# Antibody swaps against archaeal ribonuclease P protein component 1

The target is ribonuclease P protein component 1, from Archaea: MITPYNILRHELIGLDVEIVEASNPSLVGVKGRVVDETRNTLIIEKSNGKEIVVPKDIAVFKFKLGDNKYVKVIGSLLIGRPEDRLKRKIKNIYPY

The starting Fv, with its heavy chain (HC) and light chain (LC) each numbered sequentially: VH: QVQLQESGPGLVKPSETLSLTCTVSGFDSDYNALHWVRQAPGKGLEWLGVIYVGFLTKYNTPFTSRLTISVDTSKNQFSLKLSSVTAADTAVYYCARLTGSALDHWGQGTLVTVSS VL: EIVLTQSPDFQSVTPKEKVTITCRASQSVGRHLHWYQQKPDQSPKLLIKHASTLLSGIPSRFSGSGSGTDFTLTINSLEAEDAATYYCQQNYDTPWTFGQGTKLEIK

Predicted structure:
Amino acid sequence: MITPYNILRHELIGLDVEIVEASNPSLVGVKGRVVDETRNTLIIEKSNGKEIVVPKDIAVFKFKLGDNKYVKVIGSLLIGRPEDRLKRKIKNIYPY
Amino acid sequence: QVQLQESGPGLVKPSETLSLTCTVSGFDSDYNALHWVRQAPGKGLEWLGVIYVGFLTKYNTPFTSRLTISVDTSKNQFSLKLSSVTAADTAVYYCARLTGSALDHWGQGTLVTVSS
Amino acid sequence: EIVLTQSPDFQSVTPKEKVTITCRASQSVGRHLHWYQQKPDQSPKLLIKHASTLLSGIPSRFSGSGSGTDFTLTINSLEAEDAATYYCQQNYDTPWTFGQGTKLEIK
Repeated sequence: MITPYNILRHELIGLDVEIVEASNPSLVGVKGRVVDETRNTLIIEKSNGKEIVVPKDIAVFKFKLGDNKYVKVIGSLLIGRPEDRLKRKIKNIYPY
Repeated sequence: QVQLQESGPGLVKPSETLSLTCTVSGFDSDYNALHWVRQAPGKGLEWLGVIYVGFLTKYNTPFTSRLTISVDTSKNQFSLKLSSVTAADTAVYYCARLTGSALDHWGQGTLVTVSS
Repeated sequence: EIVLTQSPDFQSVTPKEKVTITCRASQSVGRHLHWYQQKPDQSPKLLIKHASTLLSGIPSRFSGSGSGTDFTLTINSLEAEDAATYYCQQNYDTPWTFGQGTKLEIK
């Protein structure tokens, strides 16, 4: 079960996601499903089937955890993959 | 069907600025990343940088002081400017786009020669 | 910066033989390793993405394997049209990097 306290240790692929803060305000509200992840980016598939590449460290993301539960994560905390993130202390994670 | 085409001067004098345009046919607002790659004659491929439209640019380390990548979305045009060129900047320049994680569409390339 | 080292740099190969090209990354890239073919005077062409996923329209004699740091491109039963230079490329981290290339010639 993914929680606000373990999301950094989980694969993000398959999660519903929304950009809730970004350096470019016109990108706030972009949402879809995470379909791939590199060290520095998320690849998000929008409802129209098209993919957008989003740098992690310039955005704040809202992930759906199920049961109408969400978590807001500052994107810089998502740098790397779960195995790299397992070594980080939990900080800047906000239950939604 | 997406097509990319590079254009610009084929000859640039040393110390001047190399300026290229990549025109993207079938540009889609959901497509947001475009890369520049070059290849000196007889050499391998060298990644120059990427623009994530609406987010940021990233440049390969040797080029951070000389390279500017930009976009004009109203014209479906991406630009590359490389200042203070030398003969070492003679290369074929490609624009390439990313679908997902890989560069699956490349322009035909344009040769730029830096010579007096 | 993640360095990709290909082996061999050059290979002259008899038609119908199996060809193996390797790519080693200086640090793990997971499966974010891709293979390109470039024929003389042409743009690179993506063959394989994510280490092993063959692109539509690419002949089935091409295959890829590996993850982490060690990757292989295989051409089963080489054909004359496969004479080209092959590059691996990683996009796990910026800067994106290419291997130095492997040139295949037909004997």

Every structure and binding outcome here is a prediction drawn from a modeled interface, not a measurement.

## Trial 1: HC D30L and LC H50K

In the starting design, the first baseline, HC Asp30 forms a salt bridge with target Lys46, hydrogen-bonds to target Asn48 and rests against target Lys50. LC His50 hydrogen-bonds to target Asp36.

The modeled interface after these swaps is plausibly far less stable, and no reliable pose emerges. Leucine cannot replace the aspartate's polar bonds, and lysine may fit poorly beside target Asp36, so either swap could be responsible.

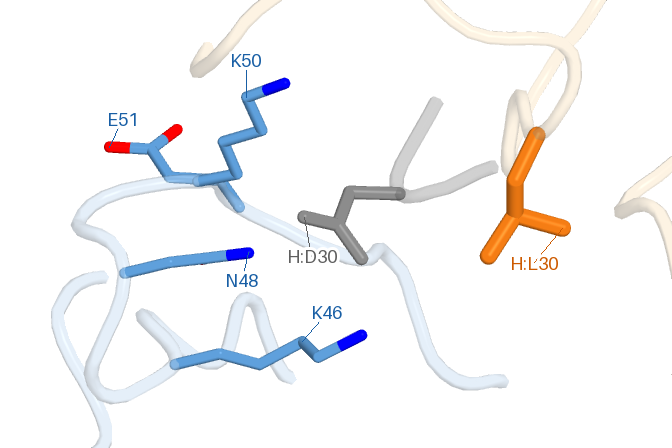
HC D30L overlaid on the baseline pose, with the old side chain gray, the new one orange, and target Lys46, Asn48, Lys50 and Glu51 blue. The close-ups each come from a single predicted structure, whose polar contacts are dashed; a bond that most other predictions lack is treated as absent in the text.

## Trial 2: HC D30E/F55D and LC T94L

HC Asp30 pairs with target Lys46, while HC Phe55 covers target Leu27, Val54, Pro55 and Ile58. LC Thr94 grazes target Asn40.

The combination appears detrimental to predicted binding. Neither new HC residue holds a steady contact, and LC Leu94 remains peripheral. HC Lys58 gains a salt bridge with target Asp57, but HC Gly54 loses its backbone hydrogen bond to target Asn24. A carboxylate probably suits the hydrophobic patch poorly.

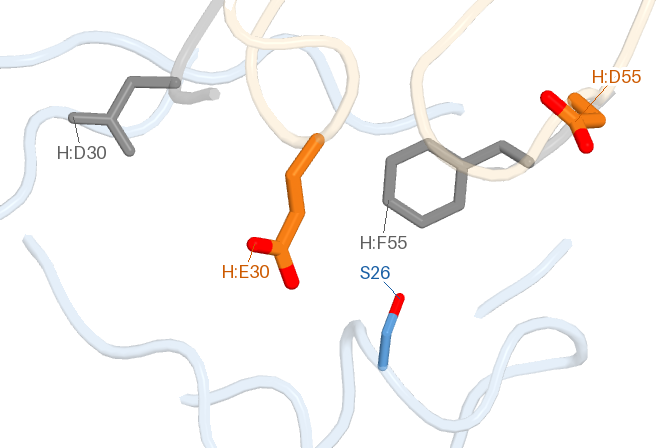
HC F55D/D30E with target Ser26, the old binder overlaid on the new pose.

## Trial 3: HC Y31E/V53P/L98Q

HC Tyr31 and Val53 have no lasting target contact, whereas HC Leu98 leans on target Val53.

Modeling suggests that the binder gains affinity, and this variant becomes the baseline. HC Glu31 forms a salt bridge with target Lys46, lies against target Lys50 and Ile52, and shares a backbone hydrogen bond with target Val53, which HC Pro53 and Gln98 both touch. HC Asp28 and Asp30 lose their salt bridges. The new acid may be better placed, and proline may stiffen its loop, but their contributions cannot be separated.

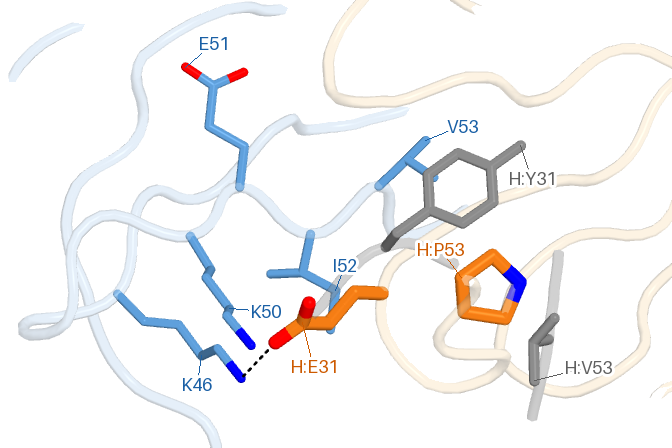
HC Y31E/V53P with target Lys46, Lys50, Glu51, Ile52 and Val53.

## Trial 4: HC L56G and LC T94Y

HC Leu56 sits against target Pro55 and Ile58, and LC Thr94 just reaches target Asn40.

The variant is predicted to associate less readily than the baseline. HC Gly56 makes no steady contact, and HC Glu31 loses packing. LC Tyr94 now rests on target Asn40 and HC Phe55 returns to the hydrophobic patch, but these gains apparently fail to offset the missing leucine side chain.

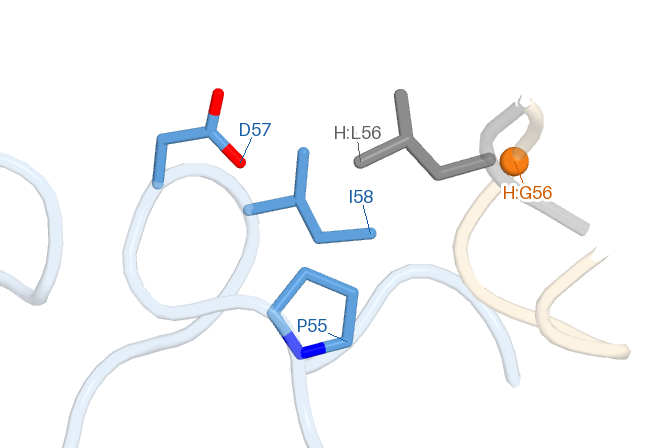
HC L56G with target Pro55, Asp57 and Ile58.

## Trial 5: HC Y52L/S101G

HC Tyr52, in CDR-H2, spans target Thr41, Val53 and Pro55. HC Ser101, in CDR-H3, hydrogen-bonds to target Asp36.

Think of this pair as a large downgrade to predicted binding. The variant cannot be placed with confidence. Removing both a broad ring and a hydrogen-bonding hydroxyl may loosen two loops at once.

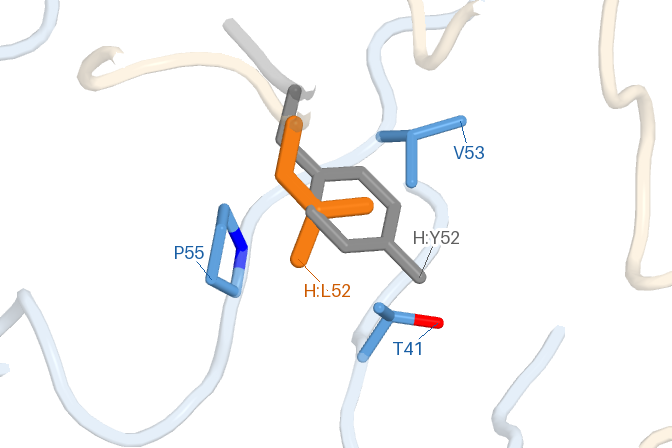
HC Y52L with target Thr41, Val53 and Pro55.

## Trial 6: HC L56I/K58R

HC Leu56 contacts target Pro55 and Ile58, while HC Lys58 only brushes target Asp57.

The modeled interface after these swaps is plausibly far more stable, and both enter the baseline. HC Ile56 keeps the hydrophobic contacts, and HC Arg58 forms a salt bridge with target Asp57. HC Glu31 pairs with target Lys50, though it sheds some packing, and HC Gly54 regains its bond to target Asn24. Arginine's broad guanidinium group may reach the carboxylate more easily, while β-branched isoleucine may steady the loop.

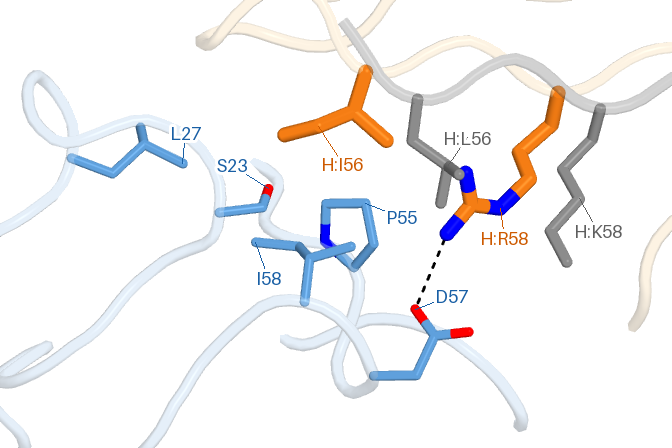
HC L56I/K58R with target Ser23, Leu27, Pro55, Asp57 and Ile58.

## Trial 7: HC E31T/Y52D/G100A

HC Glu31 pairs with target Lys50, HC Tyr52 covers target Thr41, Val53 and Pro55, and HC Gly100 skims target Ile43, Glu51 and Val53.

These swaps appear severely detrimental to predicted binding. Without a dependable pose, the cause is uncertain. Losing a salt bridge, burying a charge against nonpolar residues and crowding the glycine site are all possible.

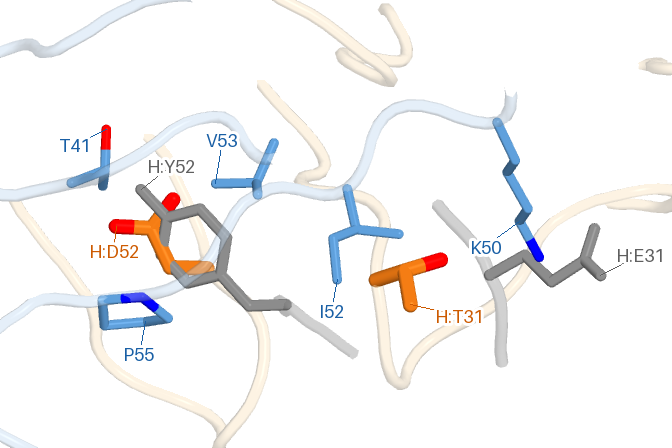
HC E31T/Y52D with target Thr41, Lys50, Ile52, Val53 and Pro55.

## Trial 8: HC Y52L and LC T94A

HC Tyr52 lies across target Thr41, Val53 and Pro55, and LC Thr94 has only a glancing contact with target Asn40.

Modeling suggests a large loss of affinity. HC Leu52 still touches target Val53 and Pro55 but misses target Thr41. LC Ala94 stays marginal, and LC Asp93 gains a salt bridge with target Arg39. The lost ring is the likelier cause, since all three variants lacking it fare much worse, although none changes it alone.

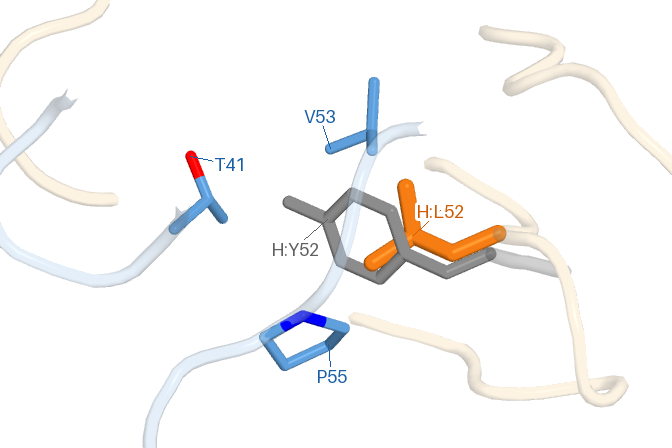
HC Y52L beside target Thr41, Val53 and Pro55.

## Trial 9: HC G54Y and LC Y92F

HC Gly54 bonds through its backbone to target Asn24. LC Tyr92, in CDR-L3, lies against target Thr38, Arg39 and Arg81 and shares a backbone hydrogen bond with target Arg39.

The variant is expected to associate less readily than the baseline. Yet both new residues keep those interactions, and HC Tyr54 adds packing against target Asn24, Ser26 and Leu27. The contacts do not explain the decline; glycine's backbone freedom or the LC tyrosine's hydroxyl may matter.

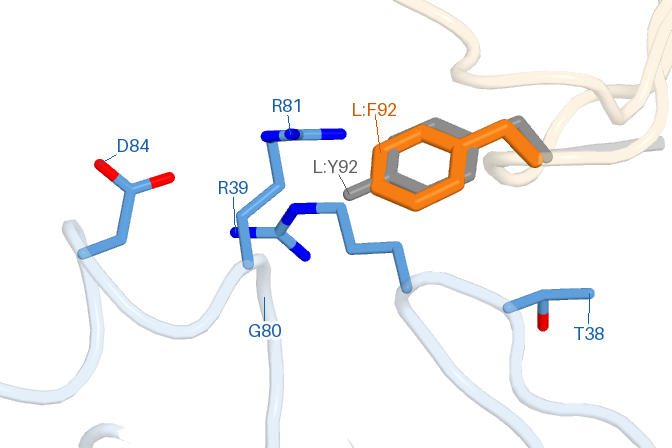
LC Y92F with target Thr38, Arg39, Gly80, Arg81 and Asp84.

## Trial 10: HC R58L and LC Y92V

HC Arg58 pairs with target Asp57, and LC Tyr92 rests on target Thr38, Arg39 and Arg81.

Think of these swaps as a steep downgrade to modeled binding. No trustworthy pose results. Leucine cannot form the salt bridge and valine lacks the ring's reach, so two separate anchors are probably weakened.

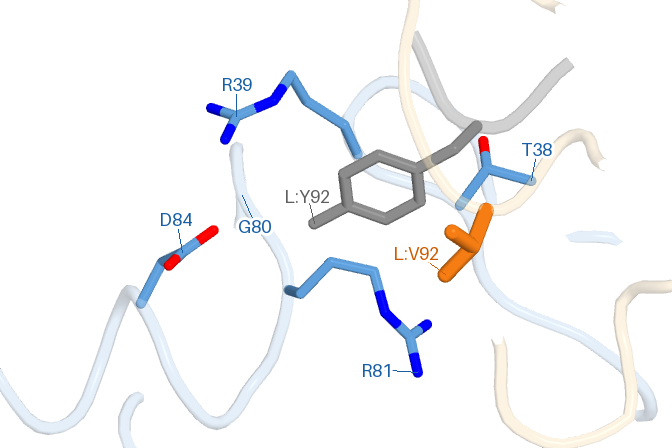
LC Y92V with target Thr38, Arg39, Gly80, Arg81 and Asp84.

## Trial 11: HC F55E/S101T and LC R31Y

In this baseline HC Phe55 merely grazes target Asn24. HC Ser101 bonds to target Asp36, and LC Arg31 has no steady target partner.

The modeled interface is plausibly about as stable as before, and the baseline stands. HC Glu55 and LC Tyr31 remain largely unengaged. HC Thr101 trades the hydrogen bond for packing against target Ile43, and HC Glu31 loses its bridge to target Lys50. An acid at HC position 55 may be tolerated here because, unlike in trial 2, the ring it replaces is already off the hydrophobic patch.

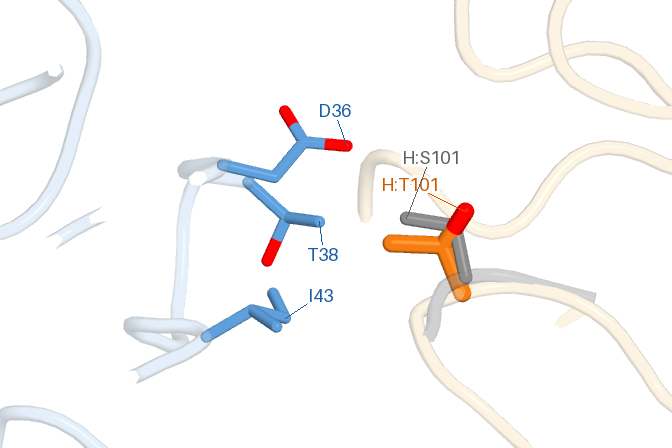
HC S101T with target Asp36, Thr38 and Ile43.

## Trial 12: LC N91L/Y92H

LC Asn91 lightly touches target Thr38, and LC Tyr92 covers target Thr38, Arg39 and Arg81.

The pair appears detrimental to predicted binding. Both new residues preserve those contacts, but LC His32 shifts its hydrogen bond from the backbone of target Glu37 to target Asp36, which loses its bond with HC Ser101. This rearrangement or the smaller ring may account for the cost.

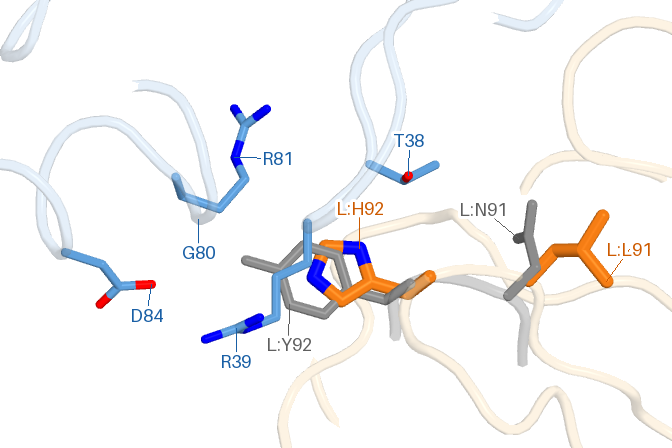
LC N91L/Y92H with target Thr38, Arg39, Gly80, Arg81 and Asp84.

## Trial 13: HC I56L and LC Y92D/D93E

HC Ile56 contacts target Pro55 and Ile58, and LC Tyr92 spans target Thr38, Arg39 and Arg81. LC Asp93 touches target Arg39 and hydrogen-bonds to target Asn40.

Modeling suggests that affinity falls sharply. LC Asp92 and Glu93 form salt bridges with target Arg81 and Arg39, respectively, but the ring's packing against target Thr38 and Arg81 disappears. HC Leu56 keeps its contacts, while HC Glu31 and Gly54 lose their bonds to target Lys50 and Asn24. Exposed charge pairs, which compete with water, may be poor compensation.

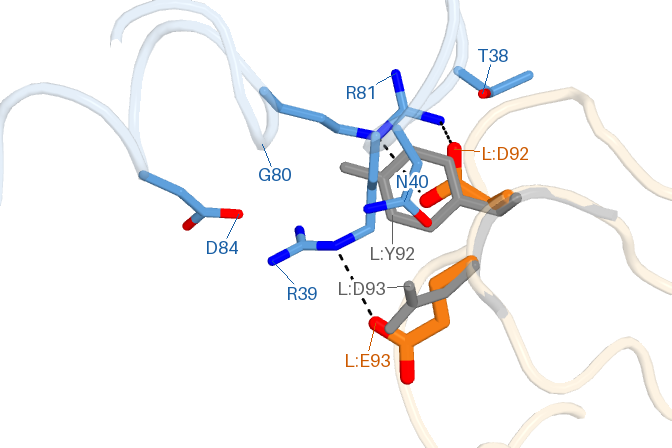
LC Y92D/D93E with target Thr38, Arg39, Asn40, Arg81 and Asp84.

## Trial 14: HC S29I/D104A

Neither HC Ser29 in CDR-H1 nor HC Asp104 in CDR-H3 makes a steady target contact.

The variant is predicted to associate more readily and becomes the baseline. Neither new side chain engages the target, although HC Ala33 now settles against target Val53. Direct contacts explain little here, and an indirect effect on loop shape is possible.

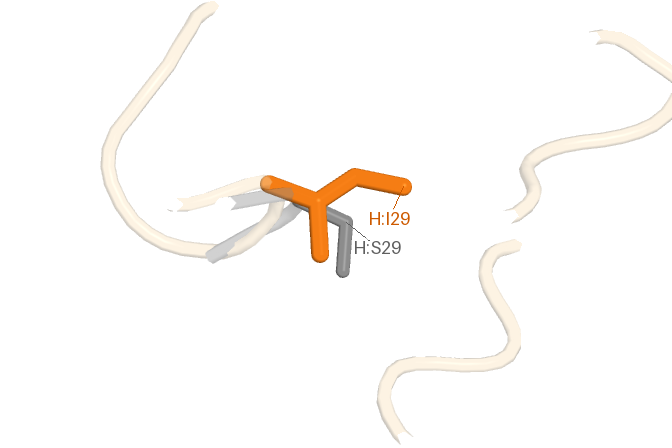
HC S29I, with no target residue near enough to be drawn.

## Trial 15: HC P53F/I56M

HC Pro53 rests on target Ile52, and HC Ile56 on target Pro55 and Ile58.

Think of the pair as a major downgrade to predicted binding. HC Phe53 reaches target Leu27, Val53, Val54 and Pro55, and HC Met56 retains the isoleucine's partners. However, HC Asp28 and Glu31 lose salt bridges to target Lys50 and Lys46, and HC Ala33 leaves target Val53. The added bulk may displace neighboring CDR-H1.

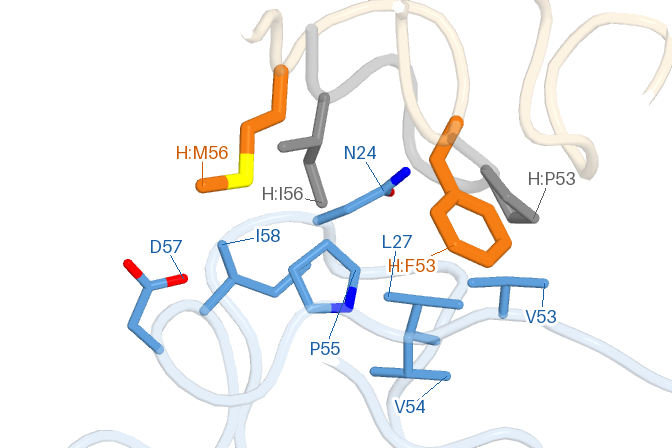
HC P53F/I56M with target Leu27, Val53, Val54, Pro55 and Ile58.

## The design carrying HC S29I/Y31E/V53P/L56I/K58R/L98Q/D104A

The best design combines the swaps of trials 3, 6 and 14: VH: QVQLQESGPGLVKPSETLSLTCTVSGFDIDENALHWVRQAPGKGLEWLGVIYPGFITRYNTPFTSRLTISVDTSKNQFSLKLSSVTAADTAVYYCARQTGSALAHWGQGTLVTVSS VL: EIVLTQSPDFQSVTPKEKVTITCRASQSVGRHLHWYQQKPDQSPKLLIKHASTLLSGIPSRFSGSGSGTDFTLTINSLEAEDAATYYCQQNYDTPWTFGQGTKLEIK

Its interface is modeled with confidence, and it is predicted to bind far better than the starting design.

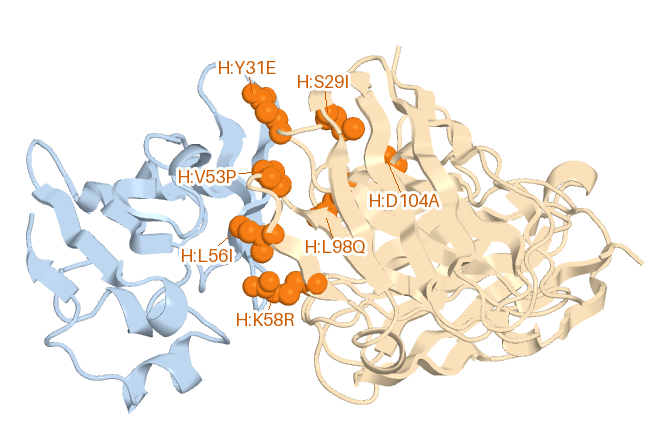
The whole final complex, with the target pale blue, the binder pale orange and the changed side chains as orange spheres.

## What the target wants

The predictions favor two tyrosines: HC Tyr52 over target Thr41, Val53 and Pro55, and LC Tyr92 against target Thr38 and Arg39. They also favor a branched hydrophobic residue, HC Ile56, on target Pro55 and Ile58, with compact HC Pro53 and Gly54 nearby. Because the swaps come in groups, these individual preferences are inferences.

Around this packing, the favored design matches charges: HC Asp28 and Glu31 face target Lys50 and Lys46, and HC Arg58 faces target Asp57. HC Ser101 and LC His50 hydrogen-bond to target Asp36, although threonine seems tolerated in place of the serine. LC His32 and Asp93 add bonds to target Glu37 and Asn40.

The predictions argue against replacing either tyrosine, stripping the side chain from HC position 56, or putting large rings at HC positions 53 and 54. Extra contacts and salt bridges are no guarantee of better predicted binding, especially when they cost the interface one of its aromatic anchors.